Mutating an antibody Fv against an Escallonia pectinesterase inhibitor domain-containing protein

The target, possibly one domain of the full protein: MYVVGTATSAVPTTFIEGSCKVTRFPAVCVQSLSAQATAIGRDPQKLAQTSLFVSLARAKSTKLFMLQLAKLRGLRANEHAALKDCLDNMDDGVDRLRQSVREFEELVKAQGEDILWHKSNIATWVSSAMDSEETCKDGLNQPALDGKMKNSITTRIEDATKVTSNALAFLNTL

The starting design, numbered sequentially along each chain: VH: EVQLVESGGGLVQPGGSLRLSCAASGFTFSDSHMTWVRQAPGKGLEWVSVIYYYGFTNYADSVKGRFTISRHNSKNTLFLQMNSLRAEDTAVYYCARKSKYIRFAVWGQGTTVTVSS VL: DIQMTQSPSSLSASVGDRVTITCRASQSVRSKLNWYQQKPGKAPKLLIFAGSRLGTGAPSRFSGSGSGTDFTLTISSLQPEDFATYYCQQYYKGMPITFGQGTKLEIK

Predicted complex (target, then binder):
Amino acid sequence: MYVVGTATSAVPTTFIEGSCKVTRFPAVCVQSLSAQATAIGRDPQKLAQTSLFVSLARAKSTKLFMLQLAKLRGLRANEHAALKDCLDNMDDGVDRLRQSVREFEELVKAQGEDILWHKSNIATWVSSAMDSEETCKDGLNQPALDGKMKNSITTRIEDATKVTSNALAFLNTL
Amino acid sequence: EVQLVESGGGLVQPGGSLRLSCAASGFTFSDSHMTWVRQAPGKGLEWVSVIYYYGFTNYADSVKGRFTISRHNSKNTLFLQMNSLRAEDTAVYYCARKSKYIRFAVWGQGTTVTVSS
Amino acid sequence: DIQMTQSPSSLSASVGDRVTITCRASQSVRSKLNWYQQKPGKAPKLLIFAGSRLGTGAPSRFSGSGSGTDFTLTISSLQPEDFATYYCQQYYKGMPITFGQGTKLEIK
């Protein structure tokens, strides 16, 4: 009798899967973090830090995508204006997430009441970044902008926002 | 129709406590970020506190450690617990929904808090 | 904290006048600035957001301009219902947000 269907080399994601259940977007949470399972291990602090870094990466990727769209010929004037507004807000969001990642490096080194102070700063700046991402999406929510540009940007912003929301959930549990 | 209705204001002595409520209707409260803003008599607007739909809270430095914002999503109600009240906390307290561009397009009519001996 | 200073503190004007009110930030807030109107005994009403965008239900005679540290609210032709106090509000850093001290617009 032989053993059926064993996979022997996958890094377990059980901690990530369990942790993601408390987030508002569990499927996005697992998908966005599974490649980092080894770095995260079973460490809630590493989970929060990694989720924040992934949030920054998704926000930067979304910003770069919009910068490429802004170079296209054939965009209408209202499309250019909306894209410029969305880029401005995404730039603010990226700056806040970058600031949050740097502050998390200080949180890791901190002791006593300094930990609470750093955690409060990080939560504030990540929340501000989420506001910026949601604002970018809101600025596109105009019937006159309906079409391929709006749909492609909205999909990416929604993904970035979900990842940022999940990062906030993990910060809340620290 | 979107509405916010504050209650719980009144006269209280310095050092006392008061709990403000804000009843929300006409929108999905559990998906909304909510805010308290106050206005002292004859003065301008001052942001007090925010609670995000995912539960994070933040406070103005002038109230940090004394005030606690909270929400009860199933009852569509926002709260502000105010402890260790001071004369400078005397104000009209508004609840408002925080929206994108961090703008406040939806406000209650306010409830008055007077902190006086 | 980013301090917001409005100018003038008060002014008198007549119906039909063009009115400008300024708001100066202690450091750049880029375009992250909103304007509100408040009448006595009433909650504030959003007029302008993101520096220059007209809020829902705000009359088109209101316009906002500026970026960085210097912002202007303009009323192109003053109407009787425009006598109120006006506040700017920055949101560049997210929290804490701050309001200007207000500009009271009175009938001459």
């Amino acid at each position: 009798m032989y053993v059926v269907g064993t996979a022997t080399s996958a890094v377990p994601t059980t901690f990530i899967e369990g942790s993601c259940k408390v987030t508002r977007f569990p499927a996005v949470c697992v998908q966005s973090l599974s490649a980092q399972a080894t770095a995260i291990g079973r460490d809630p602090q590493k989970l929060a830090q990694t989720s924040l870094f992934v949030s920054l990466a998704r926000a930067k990727s979304t910003k770069l995508f919009m910068l490429q769209l802004a170079k296209l010929r054939g965009l209408r004037a209202n499309e250019h204006a909306a894209l410029k507004d969305c880029l401005d807000n995404m730039d603010d969001g990226v700056d806040r997430l970058r600031q949050s990642v740097r502050e998390f490096e200080e949180l890791v080194k901190a002791q006593g009441e300094d930990i609470l102070w750093h955690k409060s700063n990080i939560a504030t700046w990540v929340s501000s970044a989420m506001d910026s991402e949601e604002t970018c999406k809101d600025g596109l929510n105009q019937p006159a902008l309906d079409g391929k540009m709006k749909n492609s940007i909205t999909t990416r912003i929604e993904d970035a926002t979900k990842v940022t929301s999940n990062a906030l959930a993990f910060l809340n549990t620290l | 129709e979107v509405q916010l209705v504050e209650s719980g204001g009144g006269l209280v002595q310095p050092g006392g406590s008061l709990r403000l409520s804000c009843a929300a209707s006409g929108f999905t409260f559990s998906d909304s970020h909510m805010t308290w803003v106050r206005q002292a008599p004859g003065k301008g607007l001052e942001w007090v506190s925010v609670i995000y739909y995912y539960g994070f809270t933040n406070y103005a430095d002038s109230v940090k450690g004394r005030f606690t914002i909270s929400r009860h999503n199933s009852k569509n109600t926002l709260f502000l617990q105010m402890n260790s009240l001071r004369a400078e906390d005397t104000a009209v307290y508004y609840c408002a929904r925080k929206s994108k561009y961090i703008r406040f397009a939806v406000w209650g009519q306010g409830t008055t808090v007077t902190v006086s001996s | 904290d980013i301090q917001m200073t409005q100018s003038p503190s008060s002014l008198s004007a007549s119906v039909g006048d063009r009115v400008t009110i300024t708001c100066r930030a202690s450091q750049s807030v880029r375009s992250k600035l909103n304007w509100y109107q408040q009448k006595p005994g009433k909650a504030p009403k959003l007029l302008i957001f993101a520096g220059s965008r007209l809020g829902t239900g705000a009359p088109s005679r209101f316009s906002g301009s500026g970026s960085g540290t210097d912002f202007t609210l303009t009323i192109s032709s003053l109407q009787p219902e425009d006598f109120a106090t006006y506040y700017c509000q920055q949101y560049y850093k997210g929290m804490p947000i701050t309001f200007g001290q207000g500009t009271k617009l009175e009938i001459k």

All structures and binding effects described here are computed predictions, and none is an experimental measurement.

Q: What happens with VH Tyr101Arg + VL Lys93His?

A: The predicted effect is strongly negative. VH Tyr101, in CDR-H3, hydrogen-bonds to the target's Asp85 and, through backbone, to Thr135; arginine merely rests against Thr135. In CDR-L3, histidine loses the lysine's backbone hydrogen bond to target Arg96. Either mutation could be responsible, and the starting sequence remains the working design.

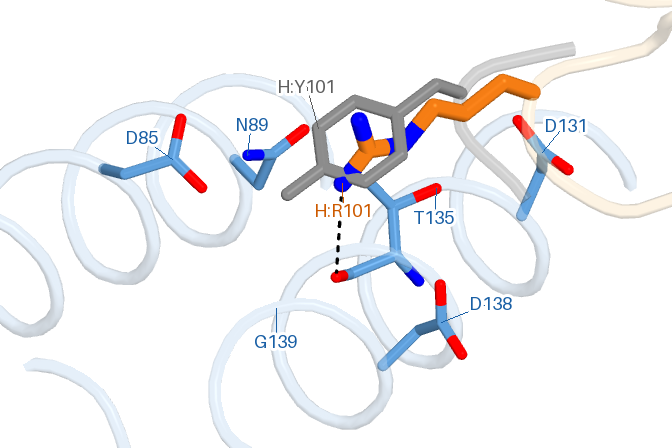
VH Tyr101Arg near Asp85 and Thr135, with the old side chain gray, the new one orange and target residues blue. Here and below, any dashes link polar atoms that lie close in one sampled model; the description keeps to bonds found in a majority of the models.

Q: What does VL Arg30Tyr do in CDR-L1?

A: This variant is predicted to bind much more weakly. The arginine forms salt bridges with the target's Asp88, Asp91 and Asp92. Tyrosine yields no reliable pose, so its contacts are unknown, but losing a positive charge beside this acidic patch is a plausible cause.

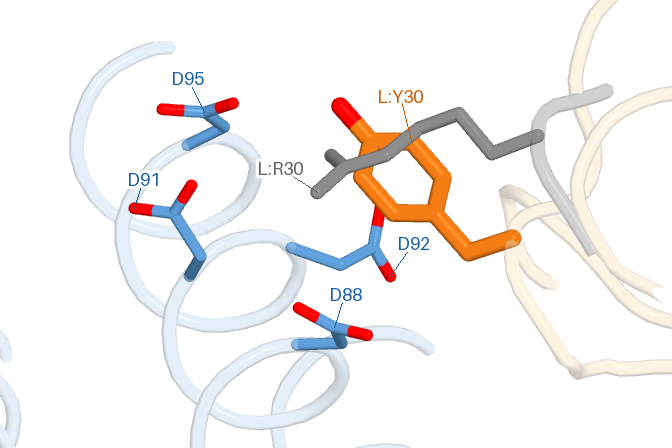
VL Arg30Tyr beside target Asp88, Asp91 and Asp92.

Q: How does VH Tyr54Lys + VH Lys100Asn fare?

A: Binding is predicted to be far weaker. In CDR-H2, Tyr54 hydrogen-bonds to target Ser127 and lies against Met130 and Leu168, whereas lysine only grazes Val22 and Asn172. VH Asn100 gains a hydrogen bond to target Asp138, but the pose shifts and bonds to Asp131 and Asp85 disappear. The two effects cannot be separated.

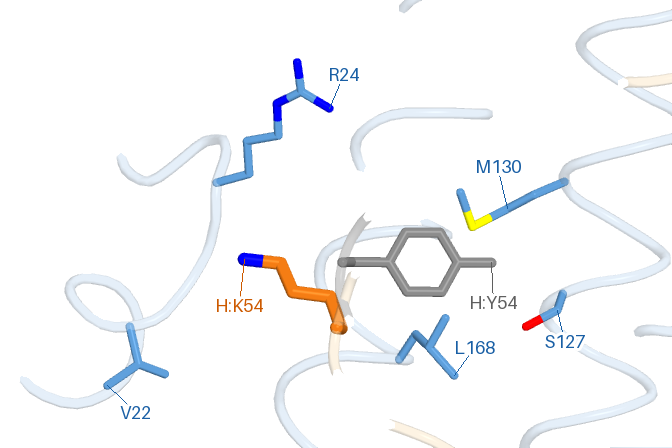
VH Tyr54Lys near target Ser127, Met130 and Leu168.

Q: And VL Arg30Lys + VL Gly55Tyr?

A: The predicted effect is positive, and this becomes the working design. VL Lys30 keeps the salt bridges to target Asp88 and Asp92, though not Asp91. VL position 55, in CDR-L2, makes no consistent target contact with either residue. The contacts do not explain the gain, and neither mutation can be credited alone.

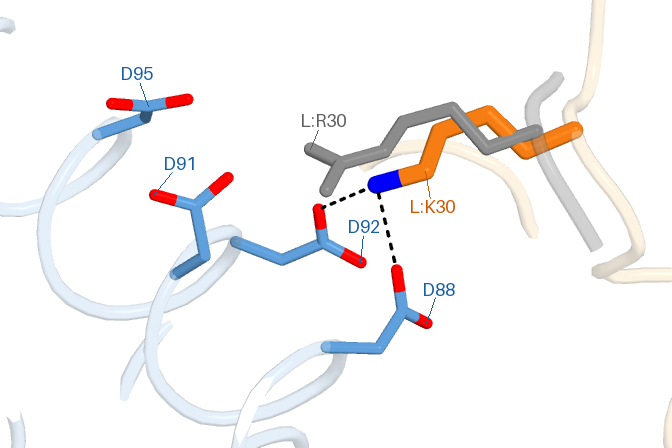
VL Arg30Lys beside target Asp88, Asp91 and Asp92.

Q: What follows from VH Lys98Phe + VL Lys93His?

A: Much weaker binding is predicted, with no trustworthy pose. VH Lys98, in CDR-H3, forms a salt bridge with target Asp131, which phenylalanine cannot do. VL Lys93 contacts target Arg96 and Ser128 in the working design, so its replacement may also contribute.

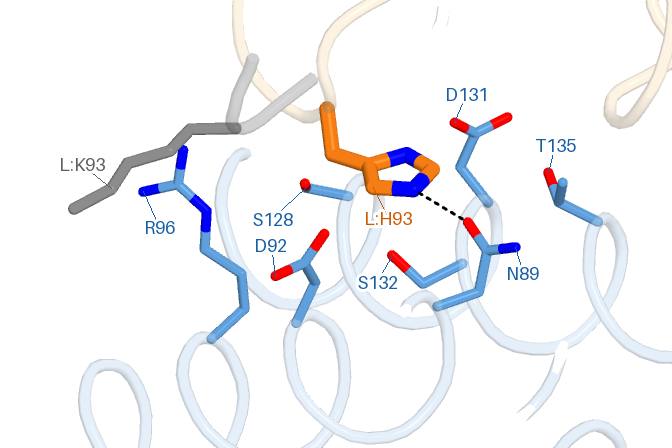
VL Lys93His near target Arg96 and Ser128.

Q: What does VH Tyr101Arg do on its own?

A: The predicted effect is large and negative. Arginine still touches target Thr135 but loses the tyrosine's hydrogen bonds to Asp85 and Thr135. The bonds from VH His33 to target Glu134 and from VH Tyr52 to Asp131 also go. This suggests that the tyrosine helps seat the neighboring loops.

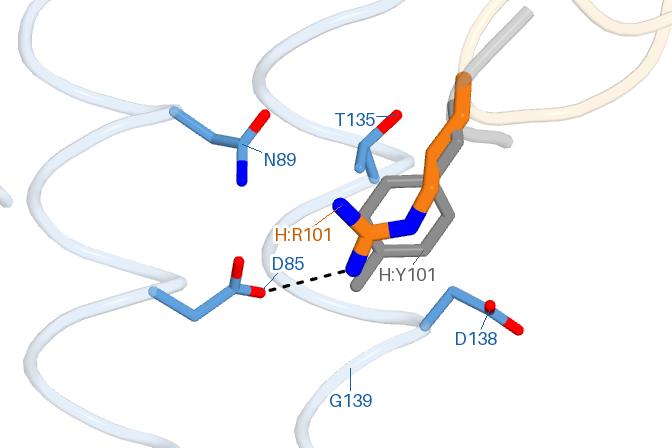
VH Tyr101Arg near target Asp85 and Thr135.

Q: Does VL Leu33Val change anything?

A: Predicted binding is essentially unchanged, and the working design keeps leucine. Neither side chain at this CDR-L1 position makes lasting contact with the target, and the smaller hydrophobic residue appears to be tolerated.

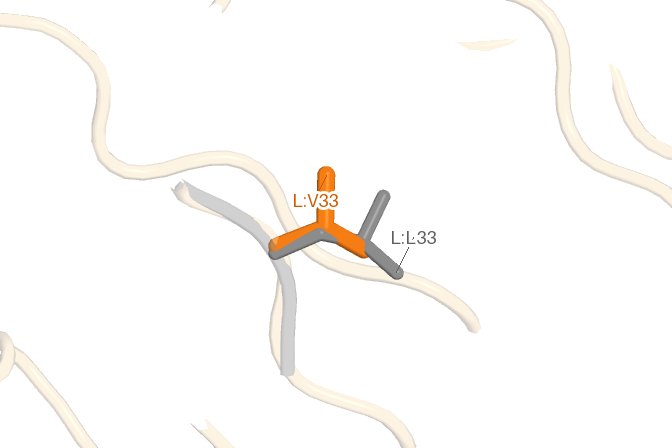
VL Leu33Val, with no target residue close enough to draw.

Q: What about VH Tyr101Arg + VL Tyr91Asn?

A: The pair is predicted to bind far more weakly. This time VH Arg101 does form a salt bridge with target Asp85, but the backbone bond to Thr135 is missing, and VL Lys32 loses its bridge to Asp88. VL position 91, in CDR-L3, has no stable target contact before or after. Pairing charges with Asp85 seems insufficient to replace the tyrosine.

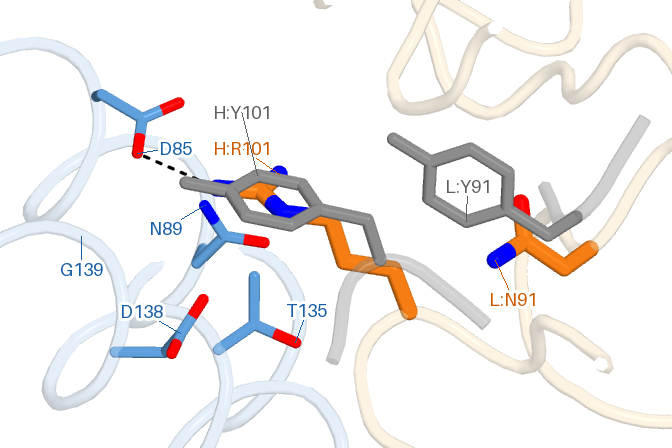
VH Tyr101Arg, made together with VL Tyr91Asn, near target Asp85 and Thr135.

Q: What is the effect of VH Phe104Leu?

A: The predicted effect is negative. Neither residue at this CDR-H3 position engages the target consistently, yet VL Lys93 stops packing against target Arg96. The ring may support the loop or the pairing of VH with VL, though the contacts leave the cause open.

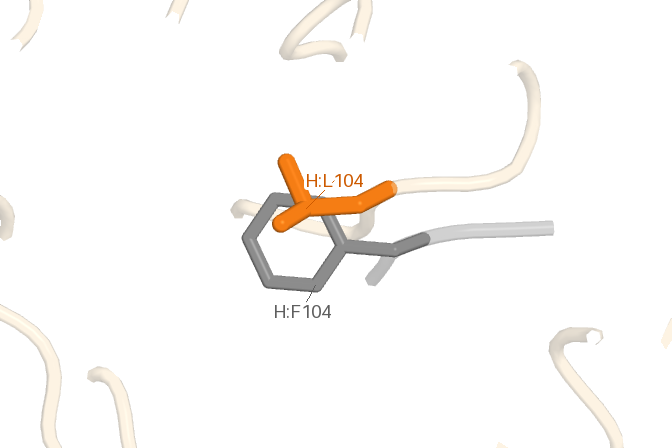
VH Phe104Leu, with no target residue near enough to show.

Q: How does VH Lys100Ala turn out?

A: It is predicted to bind much more tightly and becomes the working design. Alanine touches target Thr135 and Asp138 just as lysine does, and VH Arg103 now forms a salt bridge with Asp138. Despite the acidic surroundings, the lysine makes no salt bridge, so removing its long side chain may relieve crowding at little cost.

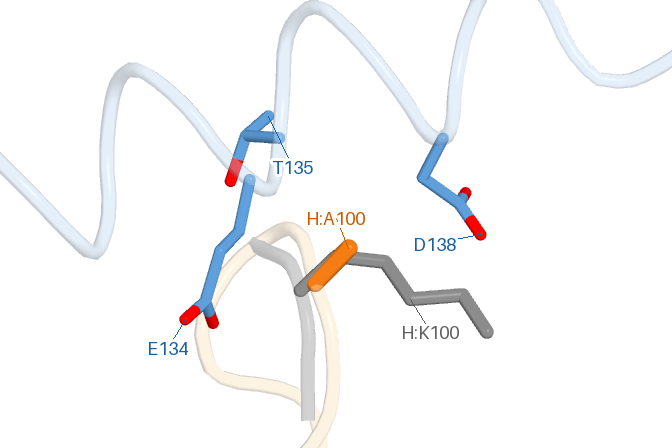
VH Lys100Ala against target Glu134, Thr135 and Asp138.

Q: What comes of VH Ala100Leu?

A: The predicted effect is sharply negative. Leucine contacts target Glu134 and Asp138 in place of Thr135 and Asp138, while VH His33 and VH Tyr52 lose their hydrogen bonds to Glu134 and Asp131. A bulky, nonpolar group probably fits poorly against this polar stretch of helix.

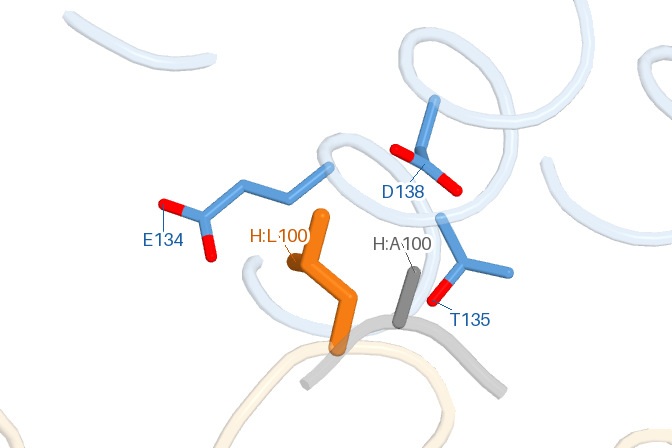
VH Ala100Leu against target Glu134, Thr135 and Asp138.

Q: Where does VH Tyr53Ala + VH Arg103Asn lead?

A: It leads to much weaker predicted binding. In CDR-H2, Tyr53 lies against target Arg24 and shares a backbone hydrogen bond with it; alanine hardly reaches it. VH Asn103 gives up the salt bridge to target Asp138, and VH Tyr101 loses its bonds to Asp85 and Thr135. Both mutations remove contacts, so their shares are unclear.

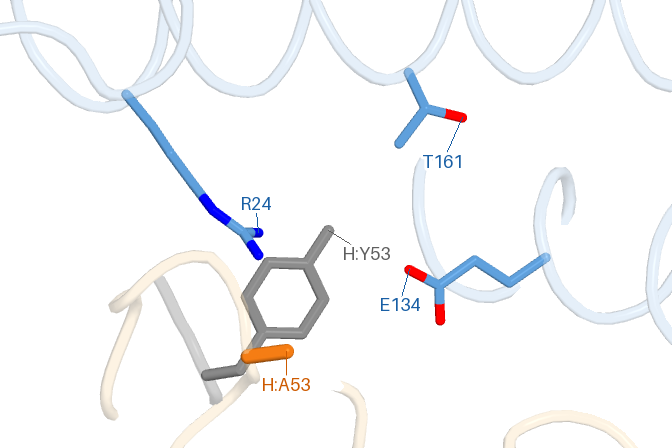
VH Tyr53Ala near target Arg24, Glu134 and Thr161.

Q: How about VH Tyr53Leu + VH Tyr101Asn?

A: This design is predicted to bind far more weakly. VH Leu53 leaves target Arg24 for Met130, and VH Asn101 only brushes Thr135, with no bond to Asp85. The pose moves, and VH Tyr52 lets go of target Asp131. The shorter side chains may lack the reach of the rings, though they change together here.

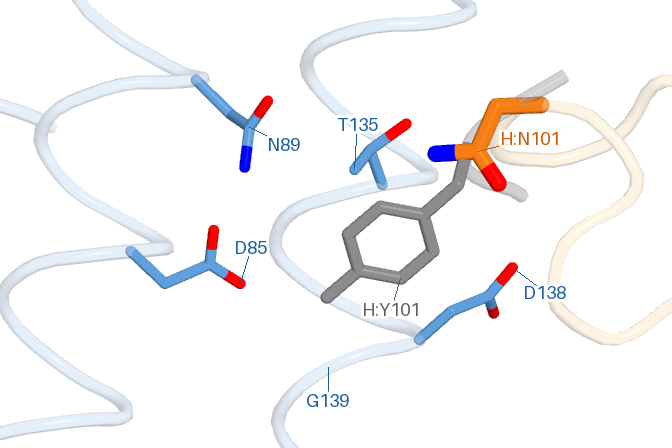
VH Tyr101Asn near target Asp85 and Thr135.

Q: What does VH Ala100Ser do?

A: The predicted effect is about neutral, and alanine stays. Serine keeps the contacts with target Thr135 and Asp138, consistent with a preference for small residues. The salt bridge from VH Arg103 to Asp138 disappears without evident cost, so that bridge is unlikely to be the main reason for alanine's advantage over lysine.

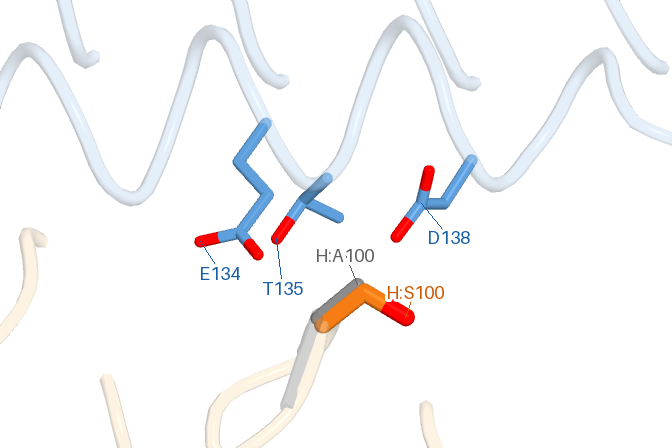
VH Ala100Ser against target Glu134, Thr135 and Asp138.

Q: What results from VH His33Tyr + VH Tyr53Arg?

A: Weaker binding is predicted. In CDR-H1, His33 hydrogen-bonds to target Glu134, while tyrosine only skims that area. VH Arg53 replaces the ring's contact with target Arg24 by a nearby like charge. The lost bond and the repulsion could each outweigh the contacts gained by VH Tyr54 and VH Phe56.

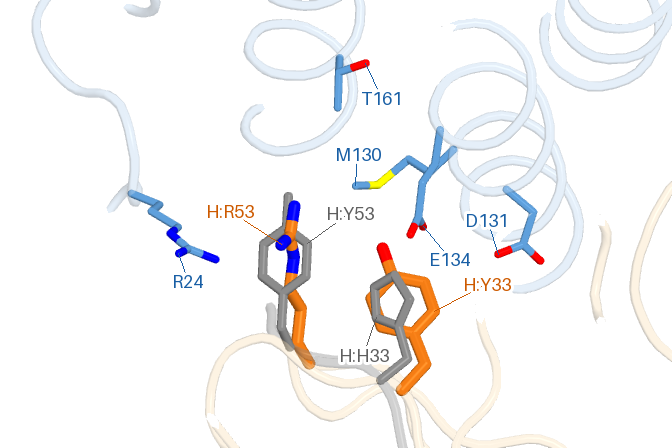
VH Tyr53Arg and VH His33Tyr near target Arg24, Met130, Asp131 and Glu134.

Q: What happens with VH Tyr52Phe + VH Tyr101Trp?

A: The predicted effect is strongly negative. Without its hydroxyl, VH position 52 in CDR-H2 still meets target Ser127 but loses Asp131. VH Trp101 keeps the backbone bond to target Thr135 and spreads onto Asp138 and Gly139, yet makes no bond to Asp85. Aromatic bulk apparently does not make up for the hydroxyls, though the trial cannot say which matters more.

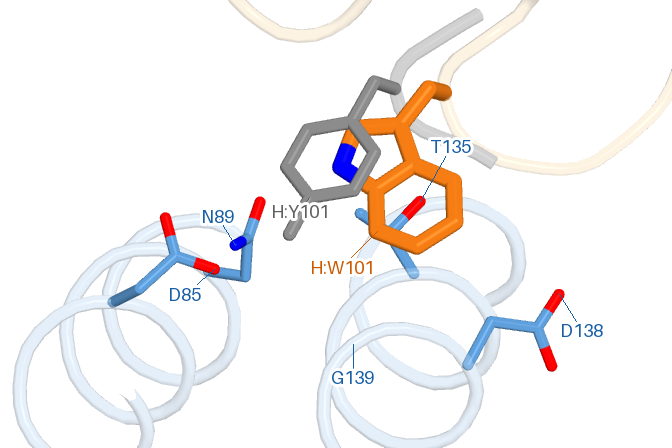
VH Tyr101Trp near target Asp85, Thr135, Asp138 and Gly139.

Q: How does VH Tyr54Glu + VL Lys32Tyr fare?

A: It is predicted to bind more tightly and becomes the working design. VH Glu54 keeps the tyrosine's contacts with target Met130 and Leu168, adds Ala169 and hydrogen-bonds to Ser165. Both it and VH Gly55 gain backbone hydrogen bonds to target Asn172.

In CDR-L1, Tyr32 trades the lysine's salt bridges to target Asp88 and Asp92 for hydrogen bonds to the Asp88 backbone and to Asp92, against which it also packs. The bond to Asn89 goes, as does VL Lys30's bridge to Asp88. The new hydrogen bonds and packing may outweigh these losses, but neither mutation is tested alone.

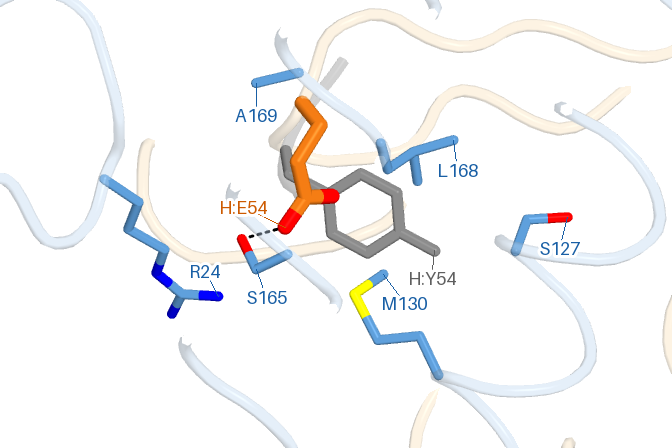
VH Tyr54Glu near target Met130, Ser165, Leu168 and Ala169.

The best design overall carries VH Tyr54Glu + VH Lys100Ala + VL Arg30Lys + VL Lys32Tyr + VL Gly55Tyr. It has a confidently modelled interface and is predicted to bind much more tightly than the starting design.

Its sequence: VH: EVQLVESGGGLVQPGGSLRLSCAASGFTFSDSHMTWVRQAPGKGLEWVSVIYYEGFTNYADSVKGRFTISRHNSKNTLFLQMNSLRAEDTAVYYCARKSAYIRFAVWGQGTTVTVSS VL: DIQMTQSPSSLSASVGDRVTITCRASQSVKSYLNWYQQKPGKAPKLLIFAGSRLYTGAPSRFSGSGSGTDFTLTISSLQPEDFATYYCQQYYKGMPITFGQGTKLEIK

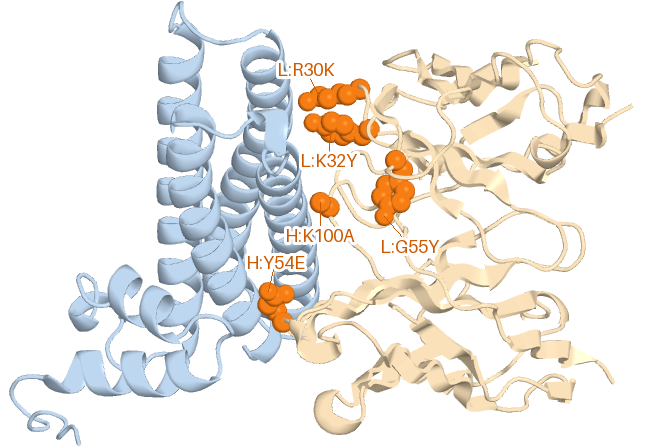
The final complex, with the target pale blue, the binder pale orange and side chains that differ from the start as orange spheres.

So what does this target want from a binder? Its site is largely helical and acidic, but the predictions favor well-placed hydrogen bonds and a close fit over simply adding positive charge. The clearest preferences are in CDR-H3: tyrosine at VH 101, reaching target Asp85 and Thr135, and a small alanine or serine at VH 100, against Asp138. Positive charge appears useful where it has a partner, as with VL Lys30 at target Asp92 and, less certainly, VH Lys98 at Asp131.

On evidence from paired mutations only, the predictions also favor keeping VH Tyr52 for target Asp131, VH His33 for Glu134, VH Tyr53 for Arg24 and VL Lys93 for Arg96 and Ser128. They favor glutamate at VH 54, by target Ser165 and Leu168, together with tyrosine at VL 32, by Asp92.

The predictions argue against lysine or leucine at VH 100, arginine at VH 101, tyrosine at VL 30 and, tentatively, a positive charge facing target Arg24. They also favor keeping the ring of VH Phe104, even though it has no consistent contact with the target.